The starting design is an 81-residue minibinder that rests its first helix against a helix of its target, a DUF3805 domain-containing protein from Streptococcus. All structures and outcomes here are computer predictions, untested by experiment.

Target: MQQIGKEGYGYLYVPDNWLPFTDLDGSDTYQYTREGYNIVTLYSYTKEDLAVEKIDQLAVKNAATSYYYGMESSNIYENLTASMSEVAGREAYQVYGTVKSDGKILCAWFFKTEKNDKVYLVSLEGDKETLNQVLPYIEGTWTATK

Starting design: MRLRARLRILIITIFNESEDGSLTRDEVYDKADEKRDRLGLSEDEFDELFDEVWRQIERHIEDGDEFPFSFNETEARSRRR

The predicted pose of the binder on its target:
Amino acid sequence: MQQIGKEGYGYLYVPDNWLPFTDLDGSDTYQYTREGYNIVTLYSYTKEDLAVEKIDQLAVKNAATSYYYGMESSNIYENLTASMSEVAGREAYQVYGTVKSDGKILCAWFFKTEKNDKVYLVSLEGDKETLNQVLPYIEGTWTATK
Amino acid sequence: MRLRARLRILIITIFNESEDGSLTRDEVYDKADEKRDRLGLSEDEFDELFDEVWRQIERHIEDGDEFPFSFNETEARSRRR
């Protein structure tokens, strides 16, 4: 197991055979992959990014809702679900869907810490078997700092 | 681009902070435009992006959809205006 992450986006553990990944559009997200198909992504929004006065659970919910509507409007996904979950003991808003054409899973979690400084995003995409292997690490090892 | 997601979050926030939840498109536009500088958008960029994002979400606003929900259940229901 190796710890991956970036200051400001958080950290978590993944298997040693996952490698750094940058998608084709050069986004400033932070990603690791297994074989280009299974991808973990870390990101965060500051209150400045969101144009809000404070980061509270409503801000987290709104970010998750936006993500859901983005998935829906793309028309790529089916079985879209918005539900409550946990990441490292923290209440999280979960968005889930599967790609219509091949069943690739996308699952994303939105949550905050007690610092109320950011909305954190962790997402996981790929095949069910591989994602089930890393899910306990997503849920159990996330931290804001190294 | 992250700007679309940021604007969509802002619009959702405007609705969820409103007391009656019954804002018109023009009212939402005006409130979101007050924050345009924070998003780093010119007026023309903002207008284009707002129209795109509004089309993505206006049905959910009209229907009063709330987190959590299932997309499949929403698709199964026939909704008019």

From helix 1 of the binder, I9 and I12 lie against the target surface around N62 and S66, while binder T13 and N16 hydrogen-bond to target N62. Helix 2 touches target A51, and helix 3 meets target Y69, E72 and S73. Mutations always name binder residues, and each mutant is made from and compared with the working design, the best so far.

## Mutant 1

Problem: R8, in helix 1, lies against target S66 and hydrogen-bonds to its side chain and backbone. What does R8M do?

Solution: Computed binding goes up sharply, and R8M enters the working design. M8 gives up the hydrogen bonds but touches both S66 and Y69 of the target. Binder Q56 and F69 gain hydrogen bonds to target Y69, while a few contacts elsewhere lapse. A flexible nonpolar chain probably suits the tyrosine ring better than a charged one.

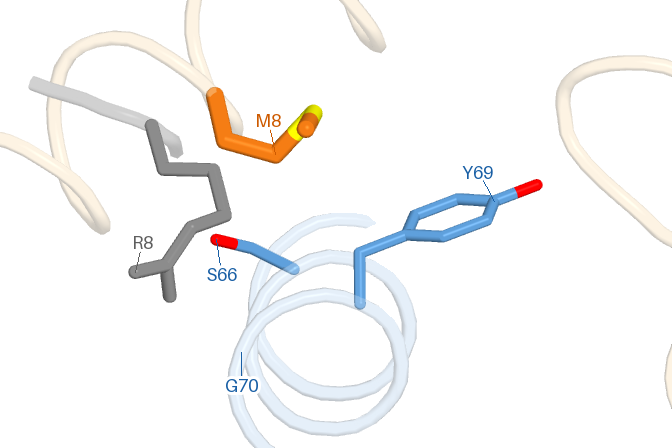
R8M beside target S66, Y69 and G70, with the old side chain gray, the new one orange and target residues blue. These views use one predicted model apiece and draw its polar contacts as dashes; the discussion ignores those that don't recur across predictions.

## Mutant 2

Problem: In the working design, F71 of the binder's tail sits among target K61, A64, T65, A82, S83 and Y93. R79, further along, has no lasting contact. How does F71A/R79Q fare?

Solution: It ranks far lower and cannot be placed reliably on the target. Alanine would leave this pocket between helix and sheet mostly empty, the likelier cause, though the mutations are not separated.

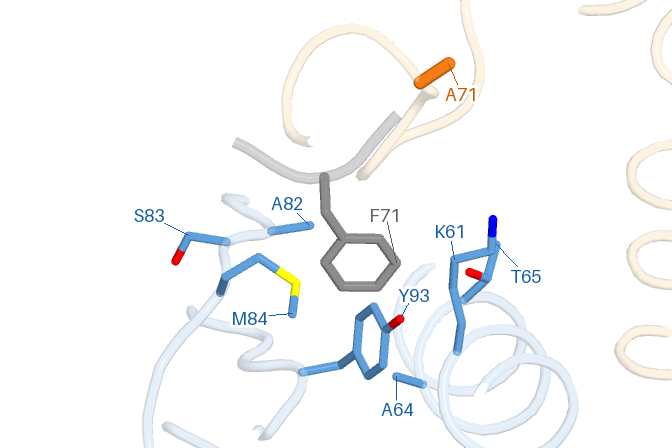
F71A on the earlier pose, near target K61, T65, A82 and Y93.

## Mutant 3

Problem: R6, in helix 1, hydrogen-bonds to the backbone of target D49, F71 fills its pocket, and tail residue R80 has no regular partner. What follows from R6L/F71N/R80K?

Solution: Computed binding drops steeply, and the placement is uncertain. Leucine cannot make arginine's hydrogen bond, and asparagine puts a small polar group where a ring was. Either could be responsible.

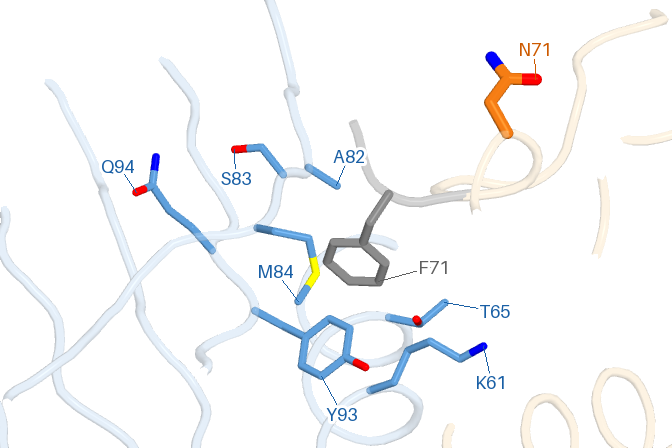
F71N on the earlier pose, near target K61, T65, A82 and Y93.

## Mutant 4

Problem: M8 touches target S66 and Y69, Q56 in helix 3 hydrogen-bonds to target Y69 and E72, and F71 occupies the pocket. Where does M8Y/Q56W/F71L rank?

Solution: Far lower, with no dependable binding mode. Two new rings may crowd target Y69, and leucine may underfill the pocket, but the effects cannot be disentangled.

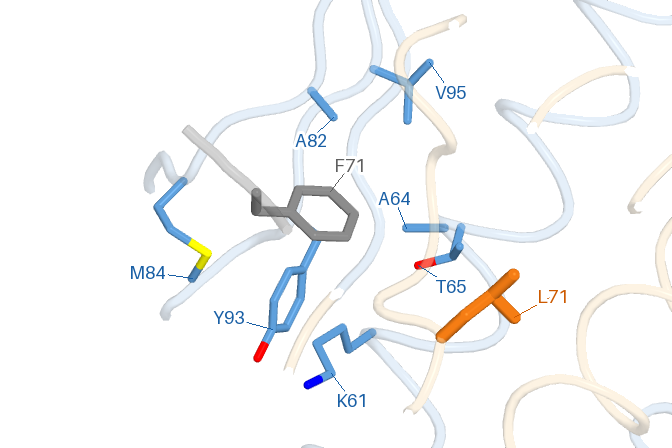
F71L on the earlier pose, near target K61, T65, A82 and Y93.

## Mutant 5

Problem: The backbone of A5, in helix 1, hydrogen-bonds to target S66, and tail residue E73 leans on target M84. What does A5T/E73D do?

Solution: Computed binding goes down. T5 keeps the hydrogen bond, but the shorter D73 only grazes target M84. That lost reach may matter, as may threonine's weaker preference for helices.

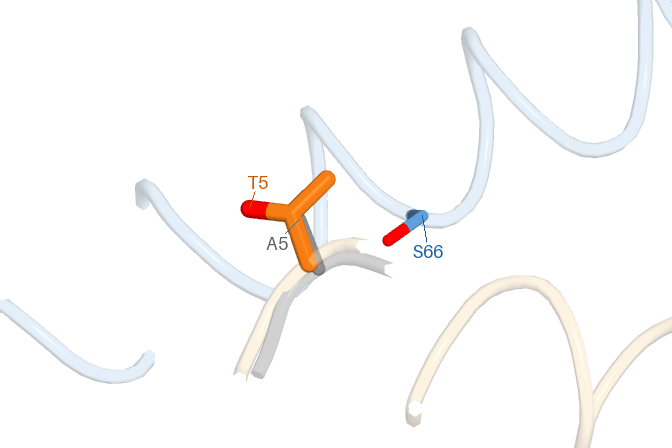
A5T beside target S66.

## Mutant 6

Problem: L39, in helix 2, has no persistent contact with the target. Does L39V matter?

Solution: The mutant ranks lower. V39 also stays off the target, while binder R6 trades its hydrogen bond to the backbone of target D49 for a salt bridge with that residue. The contacts offer no clear explanation; valine may support the binder's helix less well.

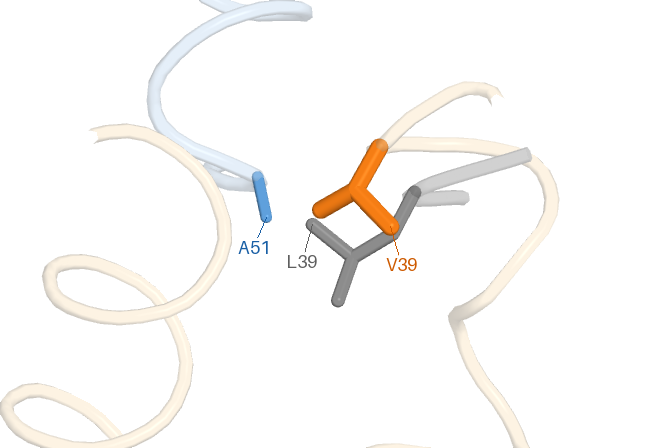
L39V with target A51.

## Mutant 7

Problem: R77, in the tail, has no settled partner on the target. What happens with R77Y?

Solution: Computed binding falls a long way, and no trustworthy pose emerges. Since the arginine had no regular contact to lose, the contacts do not explain this.

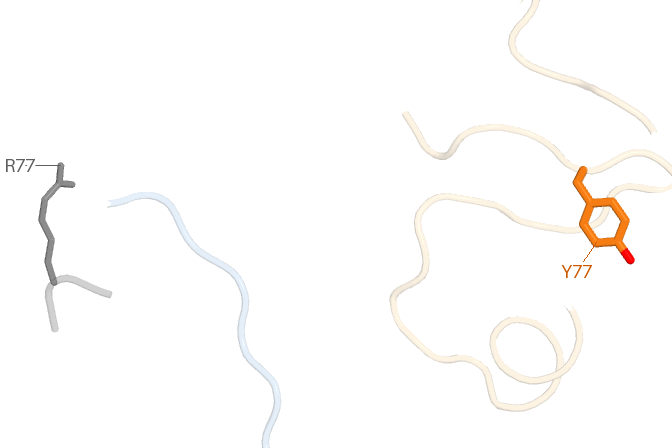
R77Y on the earlier pose, with no target residue close enough to draw.

## Mutant 8

Problem: E73 rests against target M84, on a strand. How does E73T compare?

Solution: It ranks much lower, and its position on the target is unresolved. Threonine is short and branches next to the backbone, so it may be unable to lie along the methionine as glutamate does.

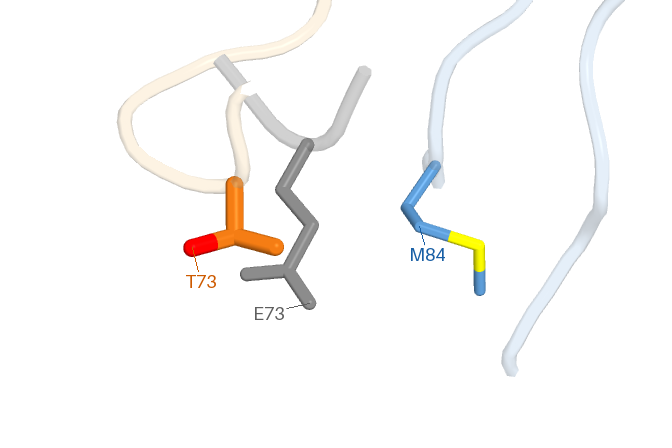
E73T on the earlier pose, beside target M84.

## Mutant 9

Problem: R6 bonds to the backbone of target D49, and F71 sits in the pocket by target Y93. What about R6P/F71A?

Solution: Computed binding goes far down, without a reliable pose. Proline probably disturbs helix 1, and alanine again removes the ring from the pocket.

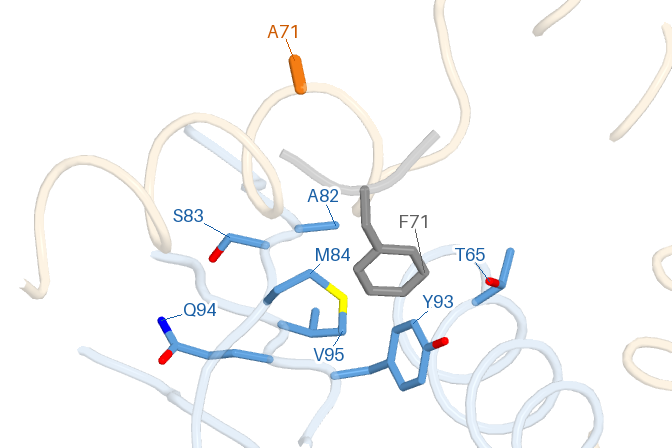
F71A on the earlier pose, near target T65, A82, M84 and Y93.

## Mutant 10

Problem: R6 bonds to target D49. In the tail, P68 brushes target T65 and Y69, and N72 pairs backbone to backbone with target A82. How does R6L/P68E/N72H rank?

Solution: It ranks far below the working design and cannot be confidently placed. Losing the arginine's bond or the proline's stiffening of the tail could contribute, but no mutation is isolated.

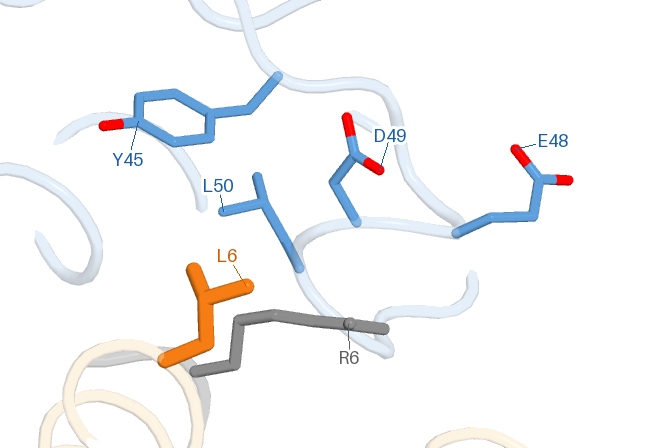
R6L on the earlier pose, near target Y45, E48, D49 and L50.

## Mutant 11

Problem: E73 lies against the nonpolar side chain of target M84. What does E73I bring?

Solution: A large fall in computed binding, with an uncertain pose. A nonpolar partner for methionine is apparently not enough. Like threonine, isoleucine is beta-branched, and it also lacks glutamate's charge.

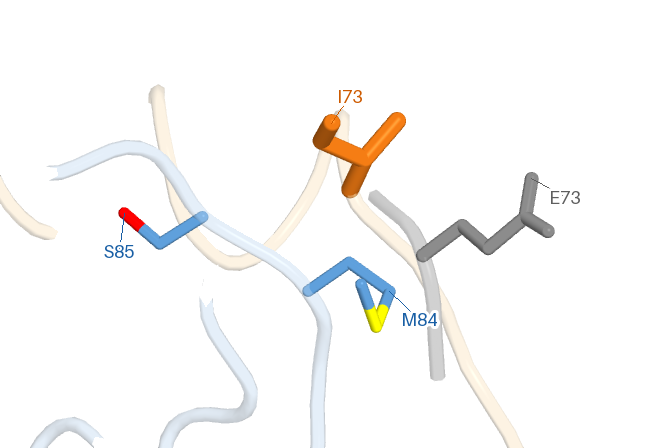
E73I beside target M84 and S85.

## Mutant 12

Problem: In helix 1, I9 touches target L50, A63 and S66, I11 has no regular partner, and N16 hydrogen-bonds to target N62. What does I9F/I11V/N16S do?

Solution: Computed binding goes up, and all three mutations are carried forward. F9 keeps target L50 and A63, adds V52 and N62, and bonds through its backbone to target S66. S16 retains the bond to target N62, and V11 stays off the interface. Fuller occupation of this largely nonpolar patch is a plausible cause, though F9 is not tested alone.

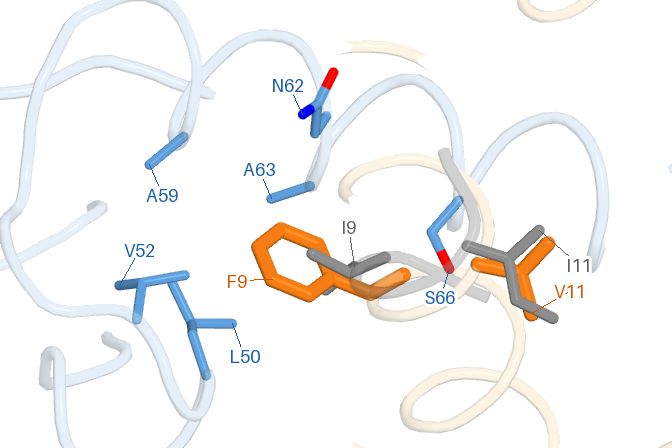
I9F and I11V with target L50, V52, N62, A63 and S66.

## Mutant 13

Problem: R2, near the N-terminus, has no stable partner, R38 in helix 2 touches target A51, and F71 fills its pocket, which now includes target M84. How does R2K/R38N/F71L fare?

Solution: It ranks much lower, and the pose shifts. L71 merely brushes target K61, N38 hardly reaches target A51, and binder F69 loses contacts with target T65, Y68 and Y69. Leucine seems unable to hold the tail in place, although the other mutations may contribute.

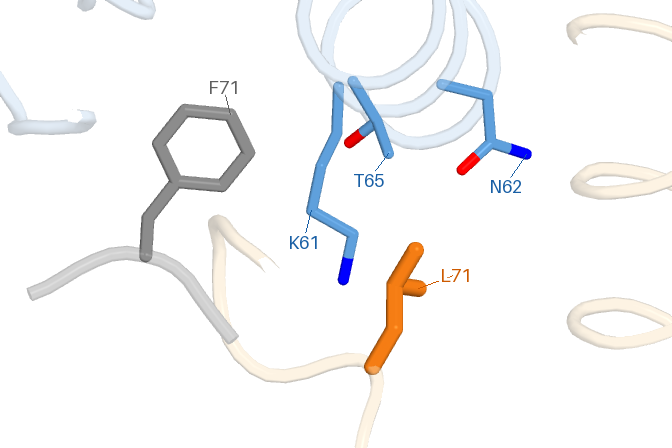
F71L near target K61, N62 and T65, with the old binder laid onto the new pose.

## Mutant 14

Problem: M8 lies across target S66 and Y69. What is the effect of M8I?

Solution: Computed binding goes down heavily, leaving no credible pose. Both residues are nonpolar and similar in size, so methionine's longer, unbranched shape probably matters.

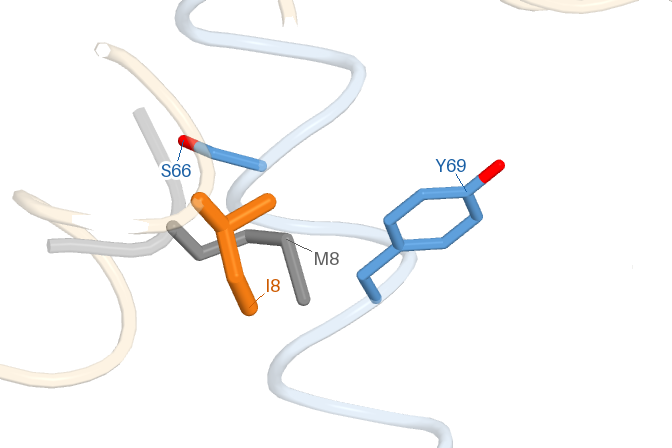
M8I beside target S66 and Y69.

## Mutant 15

Problem: Neither loop residue S22 nor tail residue R77 keeps a contact with the target. Where does S22R/R77Y rank?

Solution: It ranks higher and becomes the working design. R22 stays off the target, but Y77 settles against target Y96, I105, C107 and L135, its backbone bonding to target Q94. Binder N72 gains bonds to target A82 and S83. The ring plausibly provides a second anchor for the tail. Yet R77Y alone ranked far lower in mutant 7, so any benefit appears to depend on S22R, the intervening helix 1 mutations, or both.

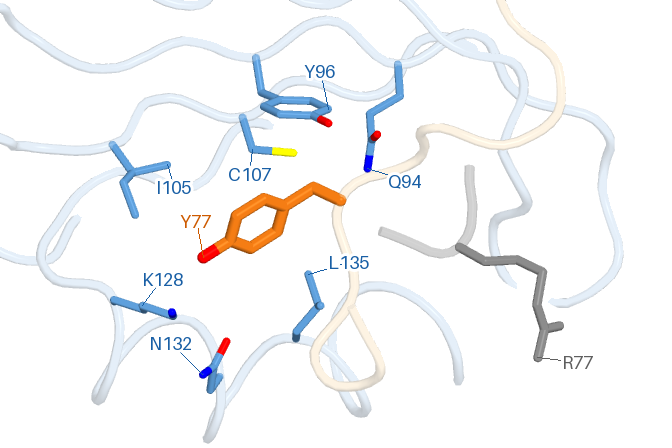
R77Y among target Q94, Y96, I105, C107 and L135, with the old binder laid onto the new pose.

## Mutant 16

Problem: M8 touches target S66 and Y69, and F9 covers target L50, V52, N62 and A63. What does M8R/F9I, which restores both starting residues, do?

Solution: Computed binding declines steeply. R8 regains its hydrogen bonds to target S66, but it and binder Q56 both lose target Y69. I9 touches target Y45 but misses V52 and N62. Salt bridges gained elsewhere do not compensate, suggesting that nonpolar fit counts for more here.

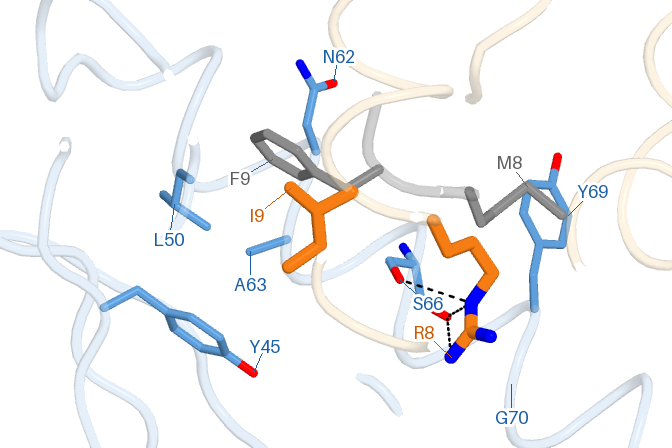
M8R and F9I with target Y45, L50, N62, A63, S66 and Y69.

## Mutant 17

Problem: R2 now forms a salt bridge with target D25, F71 sits in its pocket, and E73 skims target S83 and M84. How does R2Y/F71Y/E73Y compare?

Solution: It ranks far lower, in a shifted pose. Y2 and Y73 find no regular partners, and Y71 only grazes target K61. The pocket may have no room for a hydroxyl, though the other two tyrosines could share the blame.

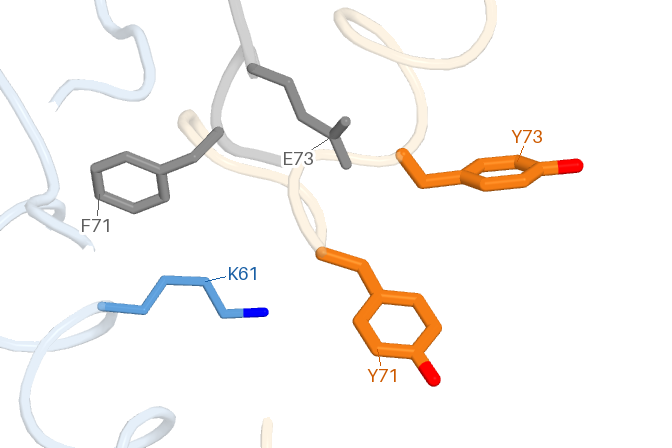
F71Y and E73Y with target K61, the old binder laid onto the new pose.

## Mutant 18

Problem: E66, in the loop after helix 3, lightly touches target Y69. What comes of E66L?

Solution: Computed binding goes down by a wide margin. L66 touches just as lightly, while binder F67 and F69 lose interactions with target Y69 and binder T13 loses its bond to target N62. The effect looks indirect, perhaps through the loop's shape.

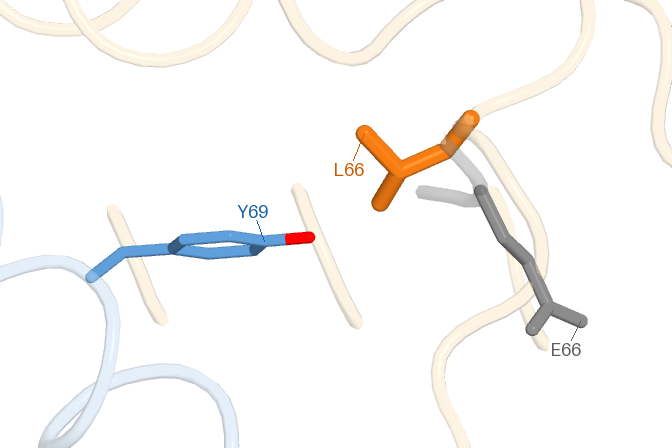
E66L beside target Y69, with the old binder laid onto the new pose.

## Mutant 19

Problem: M8 touches target S66 and Y69. N72 pairs with the backbone of target A82 and M84 and also engages target S83, while E73 skims target S83 and M84. How does M8V/N72K/E73K rank?

Solution: Much lower. V8 keeps both partners and K73 lies against target M84. K72 retains the backbone pairing but loses asparagine's additional bonds, and binder F9 and I12 lose their hold on target S66. Branching at position 8, the lost bonds and the added positive charge are all possible causes.

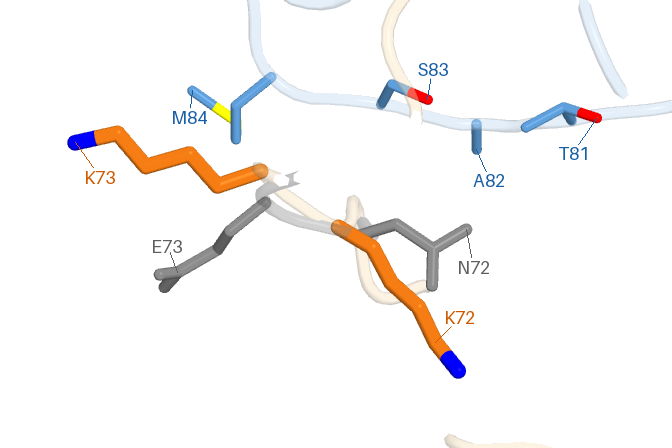
N72K and E73K along target T81, A82, S83 and M84.

## What the predictions favor

The best design is mutant 15, which carries R8M/I9F/I11V/N16S/S22R/R77Y. It ranks far higher than the start, with a confidently predicted interface.

Final design: MRLRARLMFLVITIFSESEDGRLTRDEVYDKADEKRDRLGLSEDEFDELFDEVWRQIERHIEDGDEFPFSFNETEAYSRRR

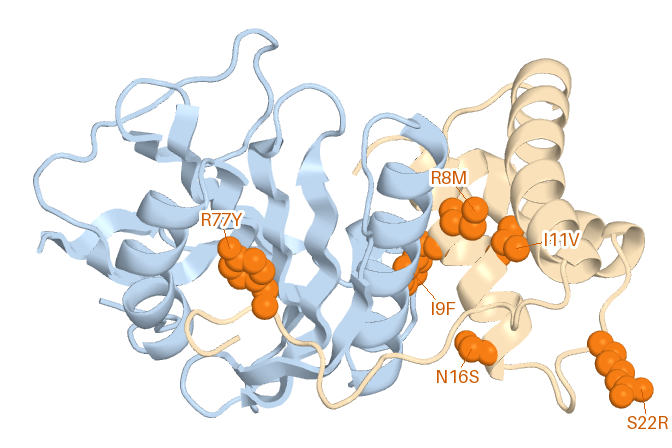
The final complex, with the target pale blue, the binder pale orange and side chains that differ from the start as orange spheres.

On binder helix 1, the predictions favor a long, unbranched nonpolar residue at position 8, against target S66 and Y69. Methionine there is the only improvement traced to a single mutation. The best design also has phenylalanine at 9, over target L50, V52 and A63, and small hydrogen-bonding residues at 13 and 16 for target N62. From helix 3, Q56 and H60 meet target Y69 and E72.

In the tail, they favor phenylalanine at 71, in the pocket by target T65, A82 and Y93. Every mutant replacing it ranks far lower, though each carries other mutations. Beside it, binder N72 pairs with the target strand from A82 to M84, and glutamate is preferred at 73. Tyrosine at 77 fits the patch around target Y96 and L135, but is favored only alongside the other retained mutations.

The predictions argue against beta-branched residues at binder positions 8 and 73 and against leucine at 66. Even positions with little or no target contact, such as 39, cannot be assumed free to change.